Designing a minibinder against N-acetylmuramoyl-L-alanine amidase

A lone tryptophan stands out in the site considered here on N-acetylmuramoyl-L-alanine amidase, an enzyme that cleaves bacterial cell wall peptidoglycan. The site also includes histidines, acidic side chains and glycine-rich loops. None of the binders below has been made or assayed, and all structures and binding effects are computed.

Target sequence: MAVYNISAGHNPSGKVACGAVGLLDESRENRLVVKEIISLLRSAGHKVYDCTCSNGKSQGDVLKKIVAKCNKREVSLDVSIHFNSGRNDCSGDGKIAGAEVWCTASSGIKKRAAEKILKNMKKLGFTNRGIKTTGGLYYLNHTINKAILVEVCFVDDKDDCELYKKAGYKEVARAIAEGIAGEEIKQGKTSKYTAVKKTSSKEAVRWLQGKLNQCYTGTLPKLAEDGIWGPKTQEMLEAYWEQLNWRKGSYAGGKTCKALYKNRKK

Starting binder sequence: DDKELKEFIKFMKKEYEKGEKNGFTKKSLEEVFEKFDKFLEKNGYKFFKKYDKNSPLYKEFIEIYHKMFRVLKRMFL

Co-folded model of the target and the binder:
Amino acid sequence: MAVYNISAGHNPSGKVACGAVGLLDESRENRLVVKEIISLLRSAGHKVYDCTCSNGKSQGDVLKKIVAKCNKREVSLDVSIHFNSGRNDCSGDGKIAGAEVWCTASSGIKKRAAEKILKNMKKLGFTNRGIKTTGGLYYLNHTINKAILVEVCFVDDKDDCELYKKAGYKEVARAIAEGIAGEEIKQGKTSKYTAVKKTSSKEAVRWLQGKLNQCYTGTLPKLAEDGIWGPKTQEMLEAYWEQLNWRKGSYAGGKTCKALYKNRKK
Amino acid sequence: DDKELKEFIKFMKKEYEKGEKNGFTKKSLEEVFEKFDKFLEKNGYKFFKKYDKNSPLYKEFIEIYHKMFRVLKRMFL
Repeated sequence: MAVYNISAGHNPSGKVACGAVGLLDESRENRLVVKEIISLLRSAGHKVYDCTCSNGKSQGDVLKKIVAKCNKREVSLDVSIHFNSGRNDCSGDGKIAGAEVWCTASSGIKKRAAEKILKNMKKLGFTNRGIKTTGGLYYLNHTINKAILVEVCFVDDKDDCELYKKAGYKEVARAIAEGIAGEEIKQGKTSKYTAVKKTSSKEAVRWLQGKLNQCYTGTLPKLAEDGIWGPKTQEMLEAYWEQLNWRKGSYAGGKTCKALYKNRKK
Repeated sequence: DDKELKEFIKFMKKEYEKGEKNGFTKKSLEEVFEKFDKFLEKNGYKFFKKYDKNSPLYKEFIEIYHKMFRVLKRMFL
């Protein structure tokens, strides 16, 4: 279990000191992303504080209030969610501008989280713009805990905005949350397969074999993950049911696929 | 209307040019964003939905607005 402070930058959309507005509205989207990040991290057993300020009187006042909330306690990592601006590419050049993460020094949990966030964002199609270091950002300088600032994509880049809308804010939030935690988060995910039988696709059988290798804790040798349902695959599946104290069946039905997906060992 | 937006664009460009030449100050940025905030309060965030995003006026506004916002970010955020 870790402890996190998560905040959306700026005041709310349409108010004094709101964020950047272009093809996306930073203050709207960063709050949607933050809400989902918090939900995901909490579902994974982490303690999470929402340090977002929605009542600042100026940009500076918003920052002071966010930092004051962040500094109330010791946490594992402070994370601020922002959207970038300054591409001036509303017609689109066919190139994704992408995501970046800012910190004062790229080391330890800051570097690990930033790298994983950017890797996960890349899987969604956002160019990895890298980890940026600076001594000039108020949020990073005045939080007492280790802190990073995530720039999701550019509000004034048509290609970024179309990709963001295609991916959806929940998938963007997942990419960031899993990067912060350093682990896959299962909330809102379902098993890729609801049944795997001897007659299932090679890909489905390979999935089953891989999951059995991960979830089985007994003495049987690991399966070749070859997509071929032979006697050893059947034996391992039956041993897995025995491990769960379940009645033996003939194939991996819905309950078995769900248990395997959730990495259930007992 | 368009006149108010055109006047605000002109103001932002003037302040940006002054900042590039003489250096940006916290006071000058606060004044620009105070005027912007008053403009938004009067017109609401619906202001950005009112204009065709492909129009020359909207593009001109967005360009200078984001230039100023980037400076604000580097000094305050």

The 77-residue starting binder has no reliably predicted position on the target. Each design mutates the incumbent, meaning the best binder so far, and is compared with it.

1. K26M, in the binder's second helix, is predicted to strengthen binding and is carried forward. The binder now has a modelled placement, yet M26 makes no consistent contact with the target. Trading a charge for a hydrophobic side chain may help indirectly, but the contacts do not show how.

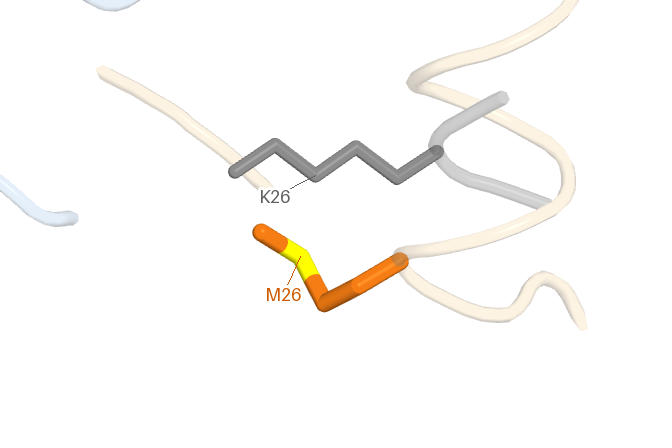
Binder mutation K26M, with the old side chain gray and the new one orange; target residues, blue in the close-ups, are too distant to appear here. Dashes in these pictures mark polar contacts in a single prediction; the text follows the consensus of the predictions, so the two can differ.

2. With R70G in the third helix, the binder is predicted to bind better, and the mutation is kept. R70 lay against target S85 and G86 and hydrogen bonded to the S85 backbone, but sat near the like charge of target R129. Glycine only grazes S85, and binder R74 takes over the backbone hydrogen bond. The likely benefit is relief of repulsion without loss of that bond.

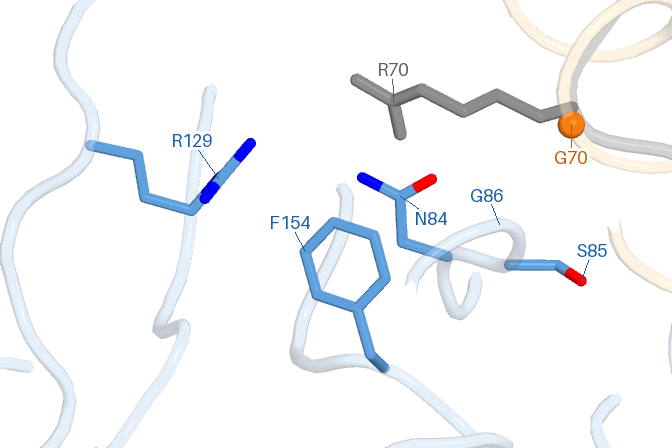
R70G beside target S85, G86 and R129.

3. D37L, in the second helix, is expected to reduce affinity, so the incumbent stands. Aspartate rests on target V16 and hydrogen bonds to the backbone of A17. Leucine covers target G14, K15 and V16, but its side chain cannot form that bond. The binder also shifts, and its K73 loses hydrogen bonds to target H10 and H82. The added packing apparently fails to repay these polar losses.

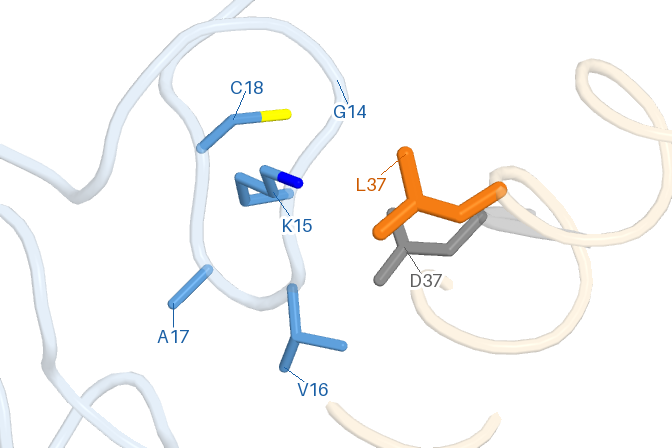
D37L near target G14 to C18, with the old binder superimposed on the new pose.

4. The design combining Y65T and R74T, both in the third helix, is expected to be a much weaker binder and is dropped. In the incumbent, Y65 hydrogen bonds to the backbone of target V21, and R74 to that of S85. With the threonines, no reliable placement is found. They may be too short to reach these loops, though the effects of the two cannot be separated.

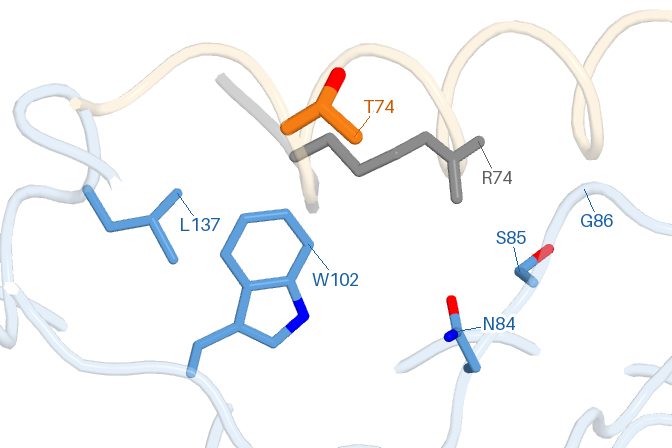
R74T near target N84, S85 and W102, with the variant superimposed on the earlier design's pose.

5. For E30D in the second helix together with M75Q in the third, the predicted effect is positive, and both enter the incumbent. E30 had no consistent partner, whereas D30 sits against target S58 and hydrogen bonds to it and to the backbone of Q59 and G60. Binder M26 now meets target Q59 and G60, and binder F33 meets Q59, although some contacts elsewhere lapse, including binder K73's bond to target H82. Position 75 only brushes target G136 and L137 with either residue. The contacts suggest that the short carboxylate seats the second helix, but neither mutation is tested alone.

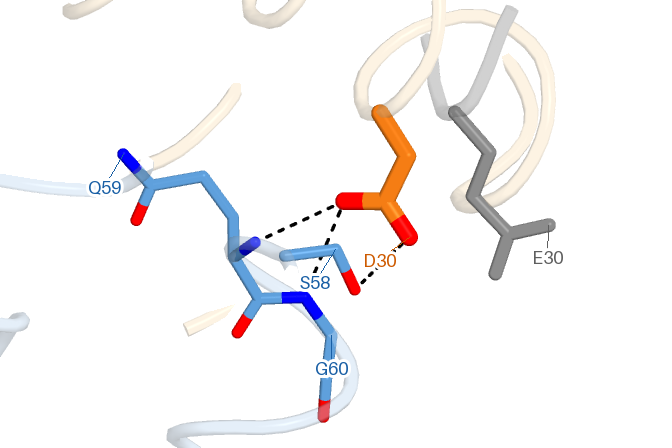
E30D beside target S58, Q59 and G60.

6. Pairing D30E with K73V, in the third helix, is predicted to weaken binding, and neither is retained. Glutamate keeps the bonds to target S58 and G60 but loses the one to Q59. K73 formed a salt bridge with target E26 and hydrogen bonds to H10 and the F83 backbone, while valine merely skims target N84, L137 and E151. A short nonpolar side chain seems poorly suited to this polar pocket, although both mutations may contribute.

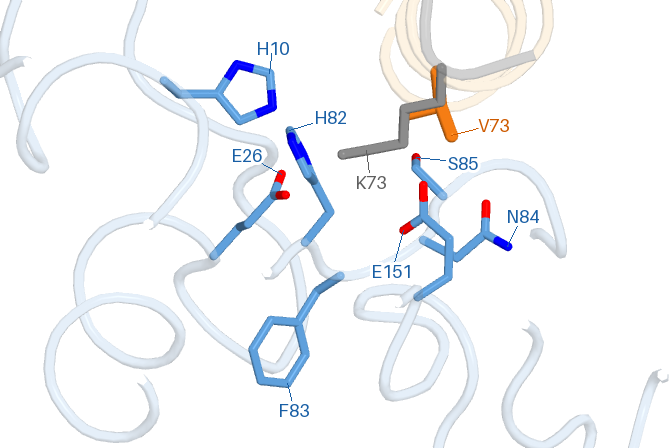
K73V among target H10, E26, H82, F83, N84 and E151.

7. L72Q, in the third helix, is expected to reduce affinity sharply and is discarded. Leucine lies against target Q59, which glutamine hardly reaches. Binder M26 also loses its contacts with target Q59 and G60, and binder D30 its hydrogen bond to S58. The leucine probably supports this whole patch, so a hydrophobic residue can be useful even opposite a polar one.

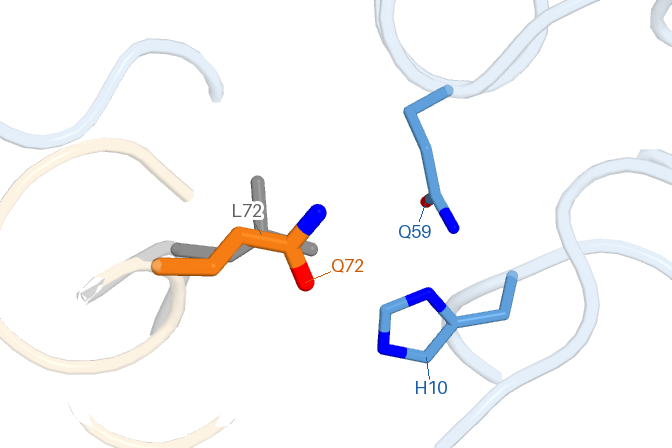
L72Q near target H10 and Q59.

8. The R74L design is predicted to bind far worse, leaving the incumbent unchanged. Arginine here both rests on target W102 and hydrogen bonds to N84 and the S85 backbone. Leucine preserves only the tryptophan contact. Because this mutation is made alone, it suggests that hydrophobic contact with W102 is insufficient without arginine's polar tip.

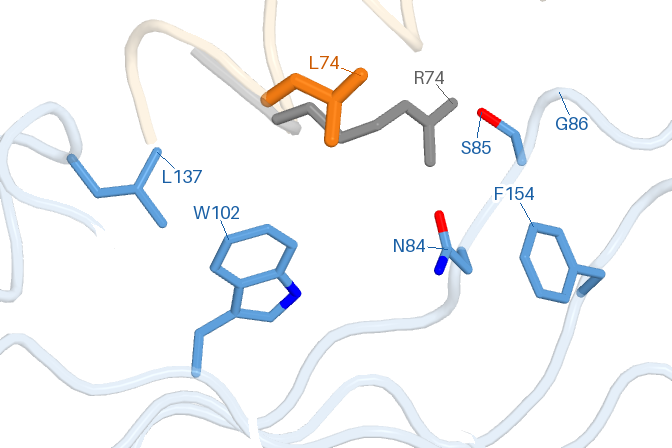
R74L beside target N84, S85 and W102.

9. Y65K combined with L77F, at the binder's C-terminus, has a strongly negative predicted effect and is set aside. Y65 both packed against target V21 and bonded to its backbone. L77 nestled against target H82 and L149, with main-chain hydrogen bonds to Y138 and Y139. The variant has no dependable placement. Lysine may substitute poorly for the ring, or phenylalanine may crowd the leucine's pocket, or both.

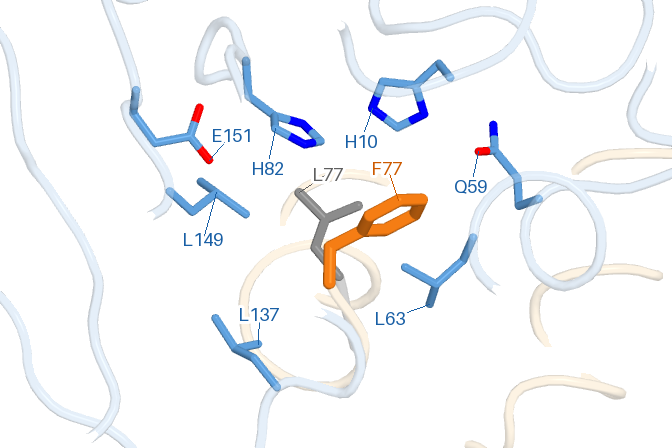
L77F near target H82, L137, L149 and E151.

10. H66E, in the third helix, is predicted to weaken binding greatly and is not adopted. Histidine hydrogen bonds to the backbone of target V21 and contacts S85 and D156. Glutamate bonds instead to target S85 and the G86 backbone, placing its negative charge near that of D156. Binder K73 gains a salt bridge to target E151 but loses its bond to H10. Repulsion and the lost V21 bond plausibly outweigh the gains.

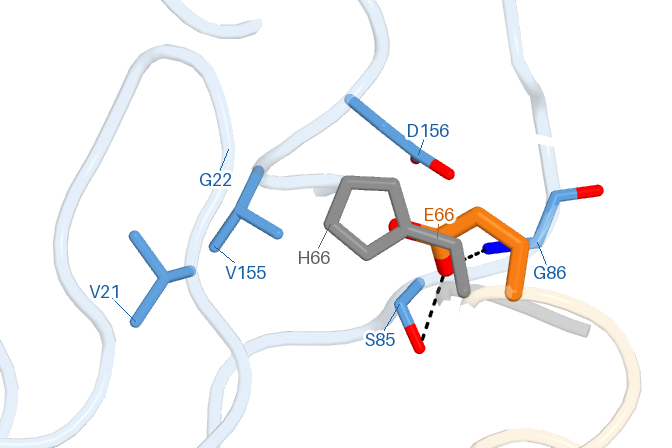
H66E among target V21, S85, G86 and D156.

11. With D37S and L72Y together, the design is expected to be a far weaker binder, and the incumbent remains. Serine still touches target V16 but, like leucine before it, lacks the bond to the A17 backbone. Tyrosine keeps the contact with target Q59, and binder K73 gains a salt bridge to target E151. The missing backbone bond and the bulk of tyrosine are both possible causes, although the contacts do not readily account for so large a drop.

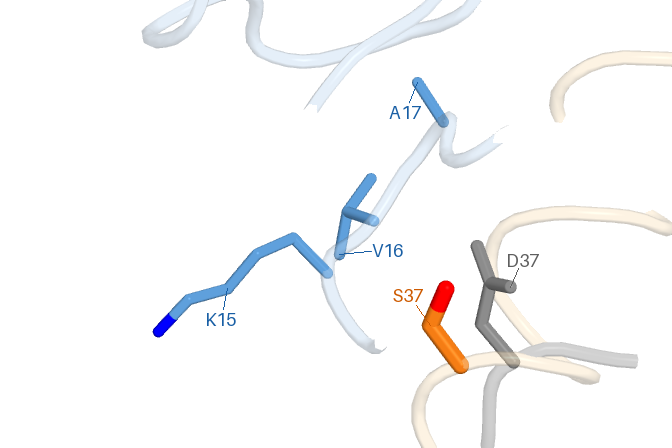
D37S beside target K15, V16 and A17.

12. F69Y and Q75M, both in the third helix, are together expected to reduce affinity and are not kept. Tyrosine retains phenylalanine's packing against target G19 and A20 and adds hydrogen bonds to Q59 and the backbone of C18 and G19. Methionine, like glutamine, scarcely meets target G136 and L137. These contacts leave the result unexplained. Burying a hydroxyl may cost more than its bonds return, or glutamine at 75 may help indirectly.

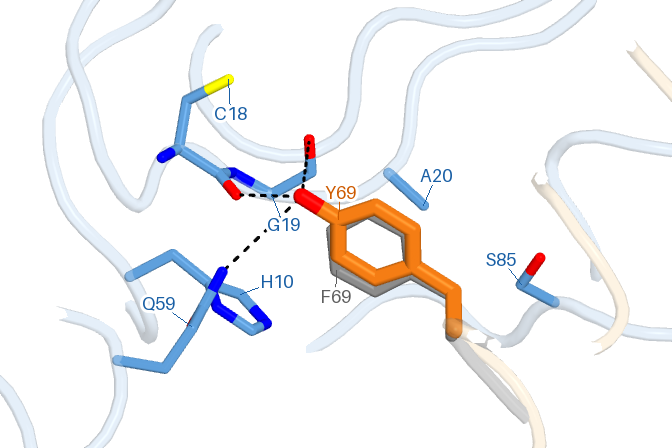
F69Y near target C18, G19, A20 and Q59.

13. H66W is predicted to leave binding about the same, so histidine stays. Tryptophan, which also has a ring NH, preserves the hydrogen bond to the backbone of target V21. It contacts target G22, N88, C90 and D156, while binder K73 loses its bond to target H10. Set beside H66E, this suggests that position 66 tolerates bulk, and that a hydrogen bond donor without negative charge matters more.

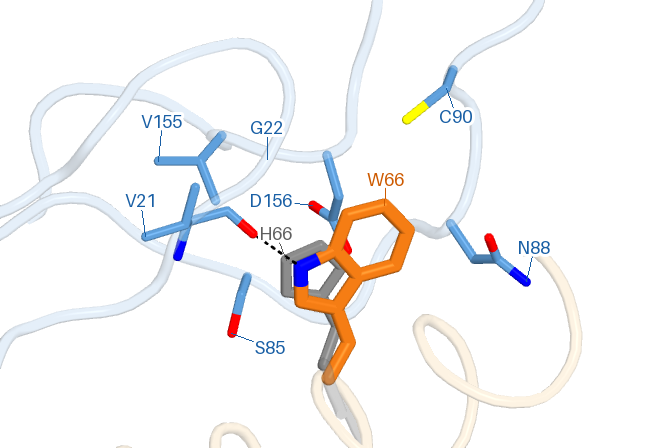
H66W among target V21, G22, N88, C90 and D156.

14. K50D, in the loop between the second and third helices, is expected to enhance affinity and joins the incumbent. Neither lysine nor aspartate consistently touches the target. Nearby, however, binder Y45 gains contacts with target G14 and V21, and binder F48 with G22, while binder H66 loses contact with target S85. The charge reversal may act by settling the loop so that its aromatic residues reach the target.

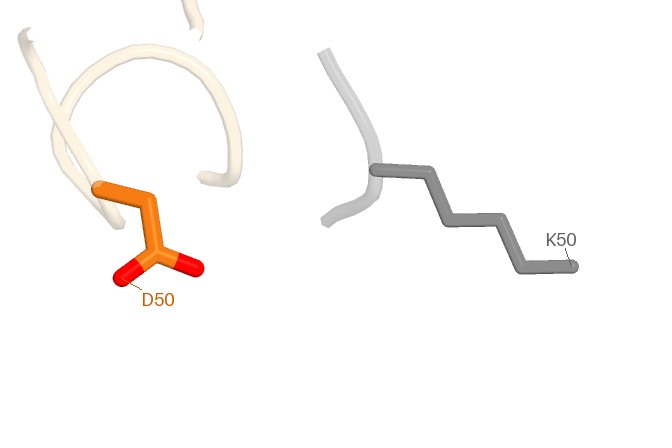
K50D, with the old binder superimposed on the new pose and no target residue near enough to draw.

15. For F48A in that loop plus E63A in the third helix, the predicted effect is negative, and both are rejected. F48 covered target V21 and G22, which alanine no longer steadily contacts. E63 lay against target N88, which alanine only grazes. Binder Y45 also loses target G14 and V21, although binder F47 moves onto V21. Poorer aromatic coverage is a plausible cause, but E63A may share responsibility.

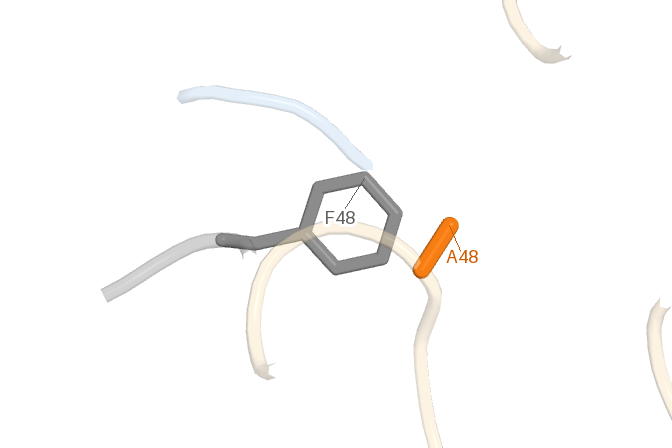
F48A, with the old binder superimposed on the new pose and no target residue close enough to show.

The best binder overall is design 14, carrying K26M, E30D, K50D, R70G and M75Q. It is predicted to bind far better than the starting binder, and its interface is modelled with confidence.

Final sequence: DDKELKEFIKFMKKEYEKGEKNGFTMKSLDEVFEKFDKFLEKNGYKFFKDYDKNSPLYKEFIEIYHKMFGVLKRQFL

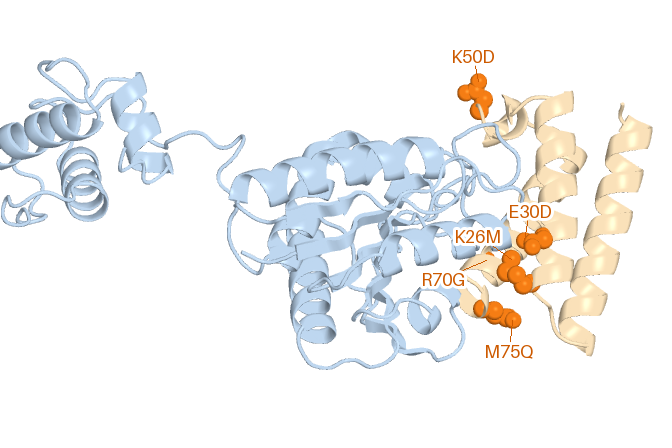
The final complex, with the target pale blue, the binder pale orange and side chains that differ from the start as orange spheres.

Against this target, the predictions favor a binder whose third helix carries much of the interface. Lysine at 73 reaches target E26, H10 and H82, and arginine at 74 combines contact with W102 and a bond to the S85 backbone. Position 66 suits a ring that can donate a hydrogen bond to target V21. Tyrosine at 65, phenylalanine at 69 and leucine at 77 are worth retaining, though each is changed only in combination.

On the second helix, the predictions favor aspartates at 30 and 37, facing the backbone of target Q59, G60 and A17. Binder M26, F33 and L72 supply hydrophobic packing around target Q59. In the loop, aspartate at 50 is favored, with aromatics at 45 and 48 covering target V21.

The predictions argue against positive charge near target R129, negative charge near target D156, glutamine at binder position 72, and trading hydrogen bonds for nonpolar packing at 37 or 74. Additional contacts alone do not ensure stronger predicted binding.